# Mutating a minibinder against RsbS

The target is the RsbT antagonist protein RsbS from Eubacteriales.

Target sequence (possibly a single domain): MDKTSLLKIGKVLILSIEGEVNDFSVVSMQDMLLKEVRNTSTRGVILNIARLEIVDSYMARVLSDTARMIRLMGGITILVGVNPMIALTMVDMGLDIKEVKTALNLDAALELLTGLTTLGRYSEESL

Starting binder sequence: MKLSKEEKEELRQLMIELAEDAFAKFDEEAKNSKSPAEVDFGFNPEFVKLFDTLRAIKKLIDQ

In silico complex, binder last:
Amino acid sequence: MDKTSLLKIGKVLILSIEGEVNDFSVVSMQDMLLKEVRNTSTRGVILNIARLEIVDSYMARVLSDTARMIRLMGGITILVGVNPMIALTMVDMGLDIKEVKTALNLDAALELLTGLTTLGRYSEESL
Amino acid sequence: MKLSKEEKEELRQLMIELAEDAFAKFDEEAKNSKSPAEVDFGFNPEFVKLFDTLRAIKKLIDQ
């Protein structure tokens, strides 16, 4: 049984990952998320990993690659739920934190993305 | 200049302690105040400083 949920709110996708996630599951989640971003007007993605106790180097790479792919598609990705062990894994792998935005909690991430996507929408509309 | 195995382990423990201490402070700020999230649009510059510090220590260990 997968413990992944995908919720769409306006132009924001929220992917919540729970429980134990194996290598196949994380690639499947990436494919599902990227397909949704490609097929909709998604402007922001929140990767909510707050319920994961362990993130290994493979998952961290997949999550980082996913964020980079979304940025190349014109979107913004925010990672929610980084803890000390995840931060150390990112450092050990040489991942650049400047390429992955983070927020302390889901409310902060939603507020940030709502403001950012609203600013983009306003610039296209006549103000 | 050259770090012993014991010194590298001490630095690794320092990295763990710094990360744990920083996240404890982040959690306290989130519980007691809305200021960092409201002012910084949900991005915390102290988070960037933590990673820069950890990366610098990691480079010392890897020499």
């Amino acid at each position: 049984m997968d413990k992944t949920s995908l919720l769409k709110i306006g132009k924001v996708l929220i992917l919540s990952i729970e429980g134990e996630v194996n290598d196949f599951s994380v690639v499947s989640m990436q494919d599902m998320l990227l397909k949704e971003v490609r097929n909709t007007s998604t402007r922001g993605v929140i990767l909510n990993i707050a319920r994961l106790e362990i993130v290994d180097s493979y998952m961290a790479r997949v999550l980082s690659d996913t964020a980079r792919m979304i940025r190349l598609m014109g979107g913004i990705t925010i990672l929610v739920g980084v803890n000390p062990m995840i931060a150390l894994t990112m450092v050990d792998m040489g991942l650049d934190i400047k390429e992955v935005k983070t927020a302390l909690n889901l409310d902060a991430a939603l507020e940030l993305l709502t403001g950012l996507t609203t600013l983009g929408r306003y610039s296209e509309e006549s103000l | 200049m050259k770090l012993s195995k014991e010194e590298k382990e001490e630095l690794r423990q320092l990295m763990i302690e710094l990360a744990e201490d920083a996240f404890a402070k982040f959690d306290e700020e989130a519980k007691n105040s809305k200021s960092p999230a409201e002012v910084d649009f949900g991005f915390n510059p102290e988070f960037v400083k933590l990673f820069d510090t950890l990366r610098a220590i990691k480079k010392l260990i890897d020499q």

All structures and binding outcomes here are predictions from modeled complexes, and none is measured.

Step 1. The binder receives asparagine in place of Asp40, in helix 2. Its predicted affinity seems about the same as that of the starting sequence, which remains the working design. The mutation removes a negative charge while keeping the side chain's size. Neither version can be placed reliably on the target, so there are no contacts to compare.

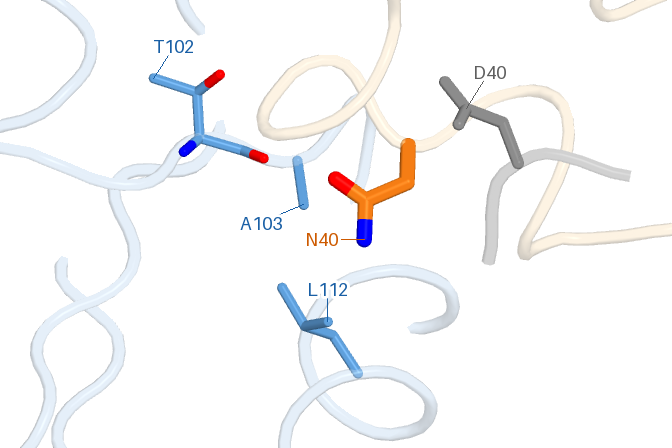
Asparagine in place of binder Asp40, with the old binder laid onto the new pose, showing the old side chain in gray, the new one in orange and target Thr102, Ala103 and Leu112 in blue. Each close-up shows one of several predicted models, with close polar atoms joined by dashes; only those that persist from model to model count as bonds in the text.

Step 2. The mutations are asparagine in place of Phe23, in helix 1, and asparagine in place of Leu54, in helix 2. Compared with the working design, this binder shows a loss of predicted affinity. Its position on the target is uncertain both before and after. Trading hydrophobic side chains for small amides may remove surface useful for binding or folding, but no contacts confirm this.

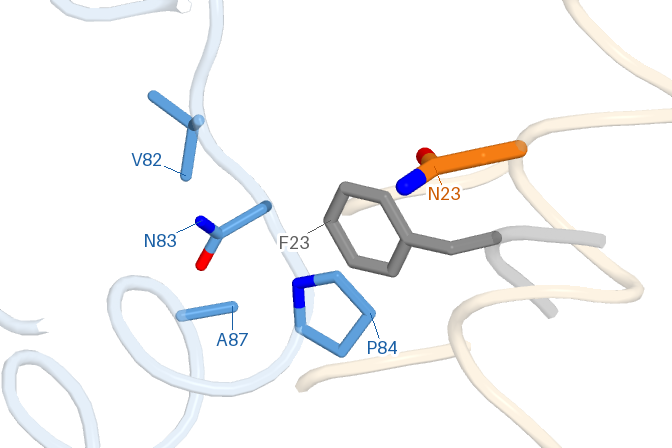
Asparagine in place of binder Phe23, with target Val82, Asn83, Pro84 and Ala87.

Step 3. With serine in place of Val48, in helix 2, the binder is predicted to hold the target more tightly. The complex now has a defined arrangement, although Ser48 itself makes no consistent contact with the target. The benefit of this small polar side chain is presumably indirect, perhaps through the way the helices settle. The Ser48 variant becomes the working design.

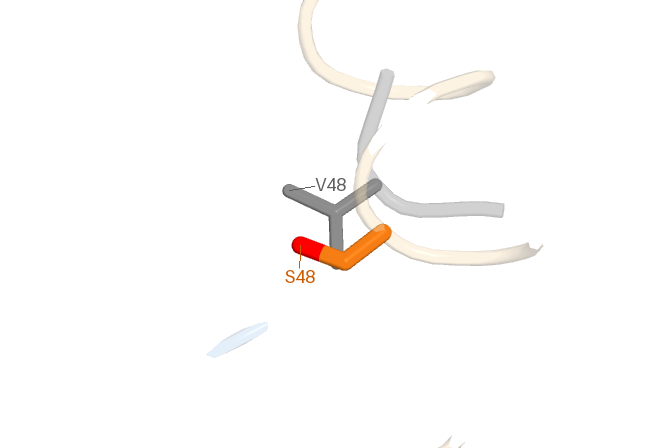
Serine in place of binder Val48, with no target residue near enough to draw.

Step 4. The binder takes tryptophan in place of Ala19, in helix 1, and leucine in place of Phe41, in helix 2. Computed affinity declines relative to the working design. Ala19 fits against target Pro84 and Leu88, whereas Phe41 has no lasting contact with the target. The variant loses its defined placement. A bulky indole probably overfills a space that suits a methyl group, though a structural effect of Leu41 cannot be excluded.

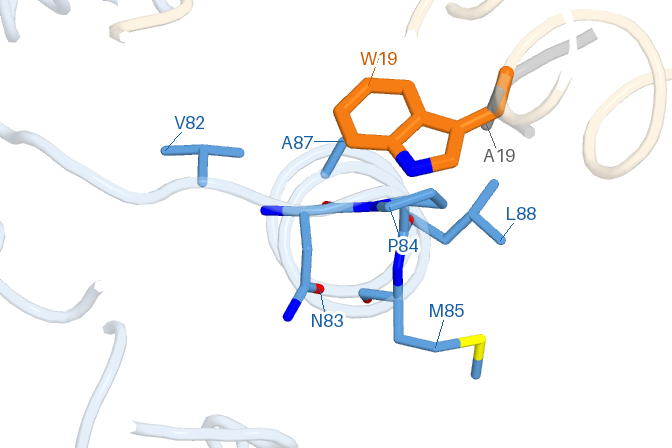
Tryptophan in place of binder Ala19, laid onto the earlier design's pose, with target Val82, Asn83, Pro84, Met85, Ala87 and Leu88.

Step 5. The variant with leucine in place of Phe23 behaves in the model as a severely compromised binder. Phe23 lies against target Val82 and Asn83 in a loop, and Pro84 and Ala87 in the adjoining helix. With leucine, no dependable complex emerges. This single mutation suggests that hydrophobicity alone is insufficient here, and that the broad, flat ring covers the junction in a way a branched side chain cannot.

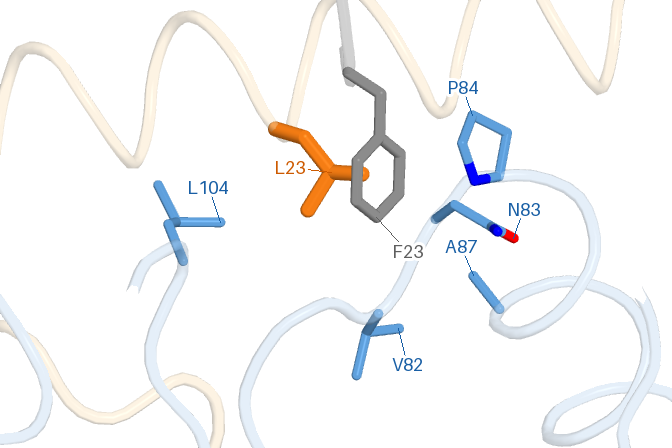
Leucine in place of binder Phe23, with target Val82, Asn83, Pro84, Ala87 and Leu104.

Step 6. Helix 2 receives lysine in place of Gly42 and lysine in place of Arg55. The variant is a keeper, predicted to bind better. Lys55 preserves arginine's contact with target Val91 but gives up its hydrogen bond to the backbone of target Leu95. Position 42 does not consistently reach the target in either form. Next door, however, binder Phe43 gains contact with target Thr102, Ala103 and Leu104. Replacing a flexible glycine may steady the helix and seat that ring, although neither mutation is tested alone. Both join Ser48 in the working design.

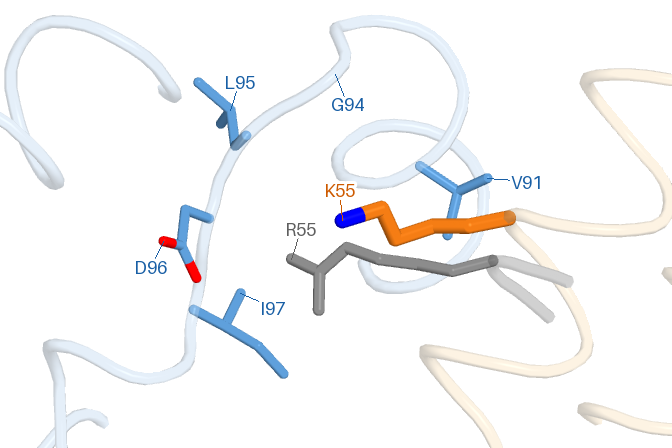
Lysine in place of binder Arg55, with target Val91, Gly94, Leu95, Asp96 and Ile97.

Step 7. The mutations are tyrosine in place of Phe23 and, in helix 2, leucine in place of Phe51. Predicted affinity appears far lower than that of the working design. There, Phe23 covers target Val82, Asn83 and Pro84, while Phe51 meets the hydrophobic patch of target Met90, Val91 and Ile97. The variant has no clear binding mode. Tyrosine's hydroxyl may be awkward to bury, leucine may have too little reach, or both.

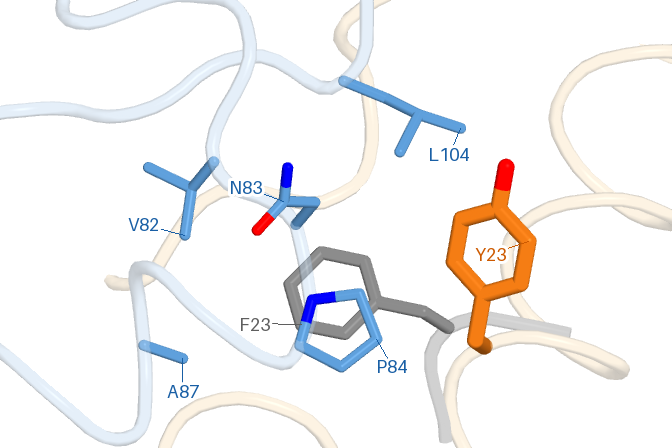
Tyrosine in place of binder Phe23, laid onto the earlier design's pose, with target Val82, Asn83, Pro84, Ala87 and Leu104.

Step 8. The binder carries tryptophan in place of Phe26, in helix 1, and threonine in place of Phe47, in helix 2. Against the working design, it shows a large loss of modeled affinity. Phe26 rests on target Leu104, and Phe47 on target Val82, Ile97 and Thr102. With one ring enlarged and the other removed, the binder's placement becomes uncertain. Crowding at position 26 and a gap at position 47 are both plausible causes.

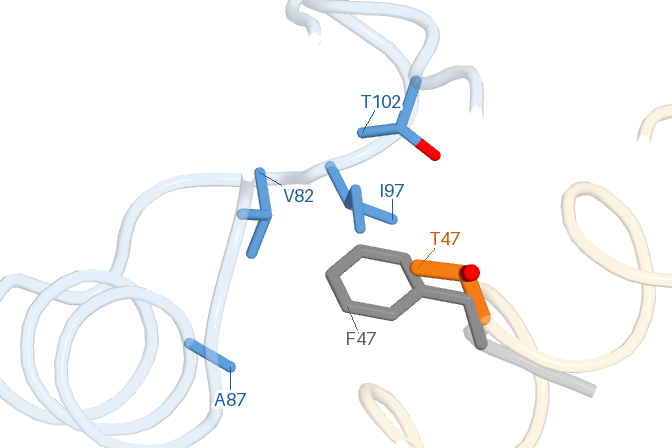
Threonine in place of binder Phe47, with target Val82, Ala87, Ile97 and Thr102.

Step 9. With tyrosine in place of Phe23 and tryptophan in place of Phe47, the binder is expected to hold the target far more loosely. The original rings both touch target Val82, with Phe23 extending to Asn83 and Pro84, and Phe47 to Ile97 and Thr102. The variant cannot be positioned reliably. Both replacements stay aromatic but add bulk and a polar group, which this surface may not accommodate. Tyr23 also appears in step 7, making it suspect without isolating its effect.

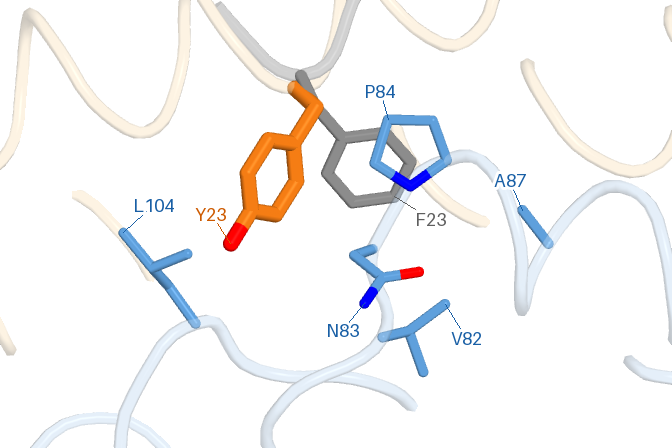
Tyrosine in place of binder Phe23, with target Val82, Asn83, Pro84, Ala87 and Leu104.

Step 10. Helix 2 takes tyrosine in place of Pro36 and leucine in place of Lys55. In silico, affinity declines sharply relative to the working design. Pro36 sits against target Asp107, Ala108 and Glu111, while Lys55 leans on target Val91. The variant settles into no definite orientation. A large ring may fit poorly where compact proline meets the acidic target helix, but the loss of lysine could matter as well.

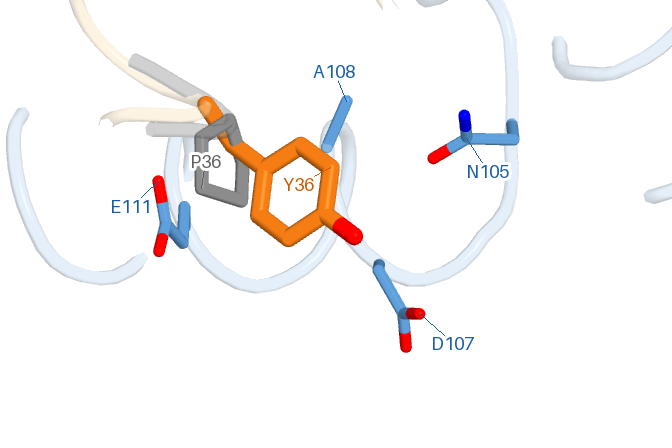
Tyrosine in place of binder Pro36, with target Asn105, Asp107, Ala108 and Glu111.

Step 11. The variant with phenylalanine in place of Pro36 and histidine in place of Phe47 is modeled as a much weaker binder. Its structure on the target is too uncertain to yield contacts. Phenylalanine adds bulk where proline meets target Asp107, Ala108 and Glu111, and histidine offers a smaller, more polar ring to target Val82, Ile97 and Thr102. Either could account for the result.

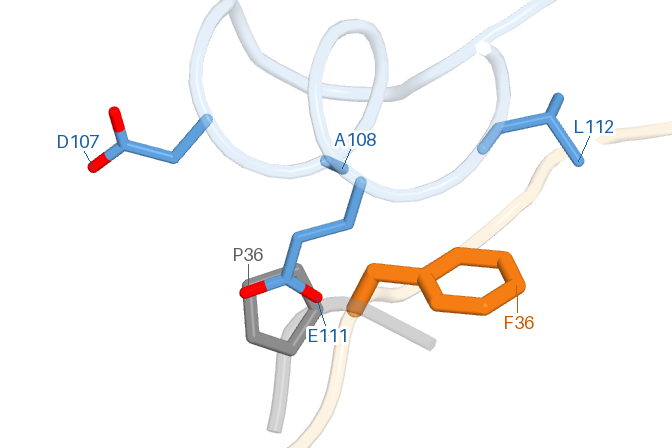
Phenylalanine in place of binder Pro36, with target Asp107, Ala108, Glu111 and Leu112.

Step 12. The sole mutation is arginine in place of Pro36. The variant is one to drop, predicted to bind worse. Arg36 stays against target Asp107 and Glu111 and forms a salt bridge with Asp107, but lacks proline's contact with Ala108. Binder Asp40 now touches target Ala108 and comes close to the like charge of target Glu111, while binder Phe26 leaves target Leu104. The salt bridge apparently does not repay the repulsion and lost packing that accompany it.

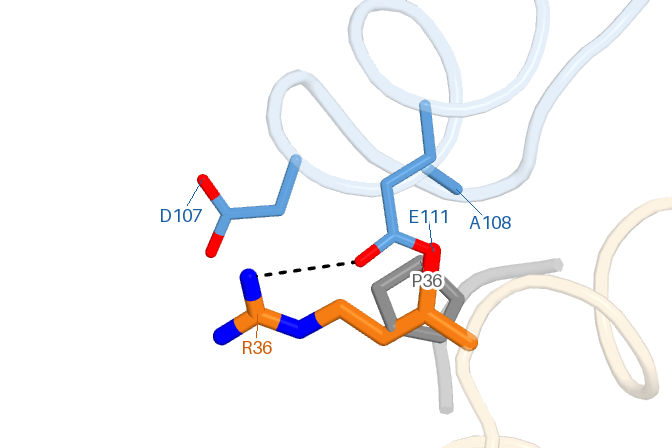
Arginine in place of binder Pro36, with target Asp107, Ala108 and Glu111.

Step 13. The mutations are methionine in place of Phe23 and tyrosine in place of Lys55. Computed affinity seems far below that of the working design. Phe23 normally covers target Val82, Asn83 and Pro84, and Lys55 touches target Val91, but the variant gives no trustworthy arrangement. Losing the ring at position 23 is a likely cause given step 5, though Tyr55 may contribute.

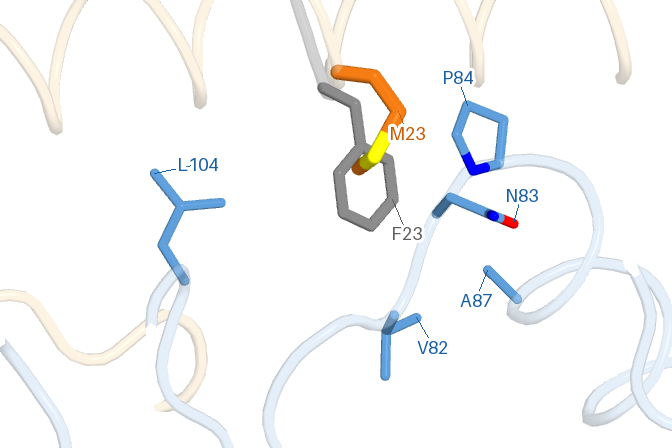
Methionine in place of binder Phe23, laid onto the earlier design's pose, with target Val82, Asn83, Pro84, Ala87 and Leu104.

Step 14. Helix 2 receives glutamate in place of Lys42 and lysine in place of Ala56. Compared with the working design, the binder shows a steep loss of predicted affinity. Neither original residue consistently touches the target, yet the complex is no longer well defined, so the contacts do not explain this result. The altered charges might disturb the binder itself.

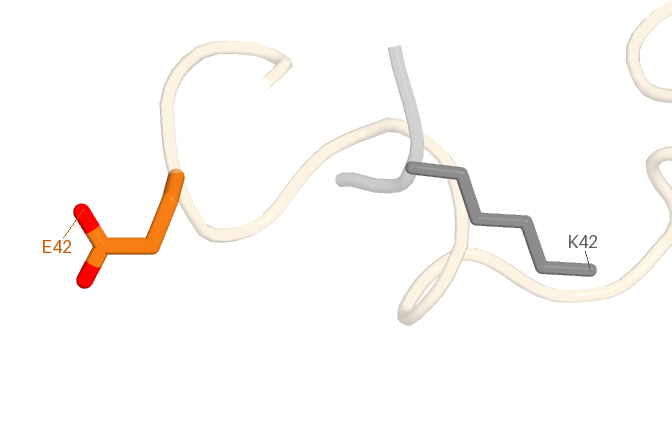
Glutamate in place of binder Lys42, laid onto the earlier design's pose, with no target residue near enough to draw.

Step 15. With glutamine in place of Phe51 and alanine in place of Lys55, the binder is predicted to hold the target much more loosely. Both original side chains touch target Val91, and Phe51 also reaches target Met90 and Ile97. Where the variant sits is unclear. A polar amide is probably a poor partner for this hydrophobic patch, and alanine may be too short to reach Val91.

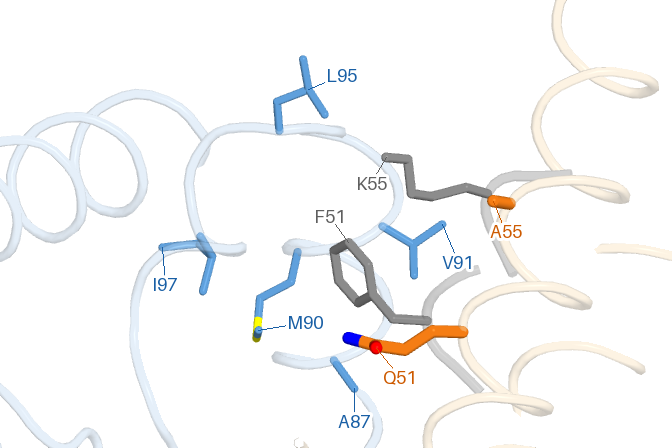
Glutamine in place of binder Phe51 and alanine in place of binder Lys55, with target Ala87, Met90, Val91, Leu95 and Ile97.

Step 16. Helix 2 takes glutamine in place of Asn44 and methionine in place of Phe51. In silico, affinity improves greatly over the working design. Gln44 keeps the hydrogen bond to the backbone of Thr102, on a target strand, but loses asparagine's bond to that residue's side chain. Met51 retains target Val91 and Ile97 and exchanges Met90 for Ala87. Flexible, nonpolar methionine may follow this patch better than a rigid ring, branched leucine or polar glutamine. The longer Gln44 may also reach the strand more comfortably, so the credit cannot be divided. Both mutations enter the working design.

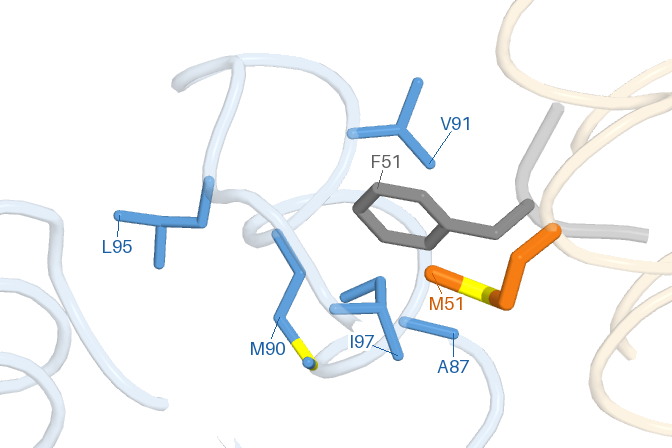
Methionine in place of binder Phe51, with target Ala87, Met90, Val91, Leu95 and Ile97.

Step 17. The variant with leucine in place of Pro36 and asparagine in place of Asp40 is predicted to bind about as well as the working design. Pro36 now touches only target Asp107, and leucine adds Glu111. Asn40 keeps aspartate's contact with target Leu112, adding contact with target Ala108 and a hydrogen bond to its backbone. Binder Asp52 gains a salt bridge with target Lys98, but binder Phe26 parts from target Leu104. Gains and losses seem to cancel, and neither mutation is kept.

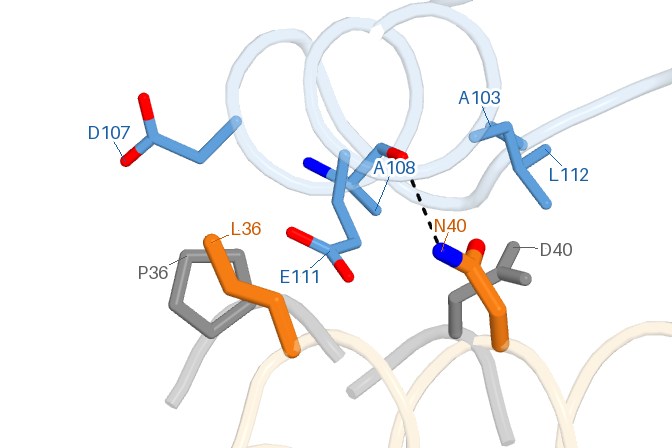
Asparagine in place of binder Asp40 and leucine in place of binder Pro36, with target Ala103, Asp107, Ala108, Glu111 and Leu112.

The best design overall comes from step 16 and differs from the start by Lys42, Gln44, Ser48, Met51 and Lys55. Its interface is modeled with confidence, and it is predicted to bind far better than the starting sequence.

Final binder sequence: MKLSKEEKEELRQLMIELAEDAFAKFDEEAKNSKSPAEVDFKFQPEFSKLMDTLKAIKKLIDQ

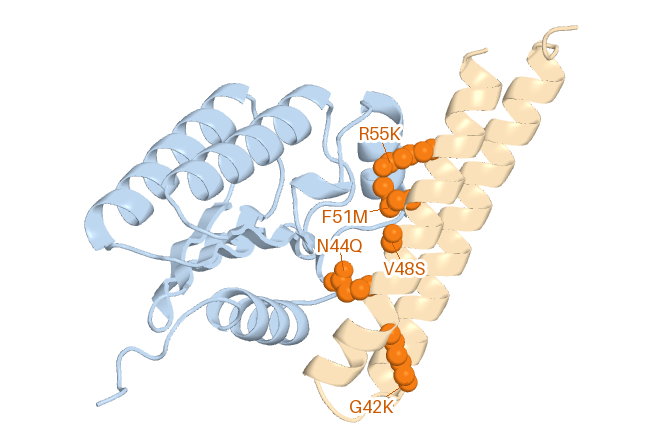
The whole final complex, with the target in pale blue, the binder in pale orange and side chains that differ from the start as orange spheres.

The predictions favor a largely hydrophobic, closely fitted face spread across both binder helices. On helix 1, they prefer phenylalanine at position 23, against target Val82, Asn83 and Pro84, and probably a small residue at position 19. Binder Met15 and Ile16 cover target Leu88, binder Phe26 meets target Leu104, and binder Arg12 forms a salt bridge with target Asp92.

On helix 2, the favored design lays Phe43 and Phe47 against the target strand at Thr102, with Gln44 hydrogen bonding to its backbone. Nonpolar Met51 and Leu54, together with the long chains of Lys55 and Lys58, surround target Val91. Pro36 suits the acidic target helix, and leucine is tolerated there alongside Asn40. Ser48 and Lys42 are worth retaining despite lacking direct contacts.

The predictions argue against leucine at position 23 and arginine at position 36, each tested alone. Paired mutations suggest also avoiding other replacements of Phe23 or Phe47, large rings at positions 19 and 36, and a polar residue at position 51. New salt bridges bring no predicted advantage in the variants where binder Phe26 pulls away from target Leu104.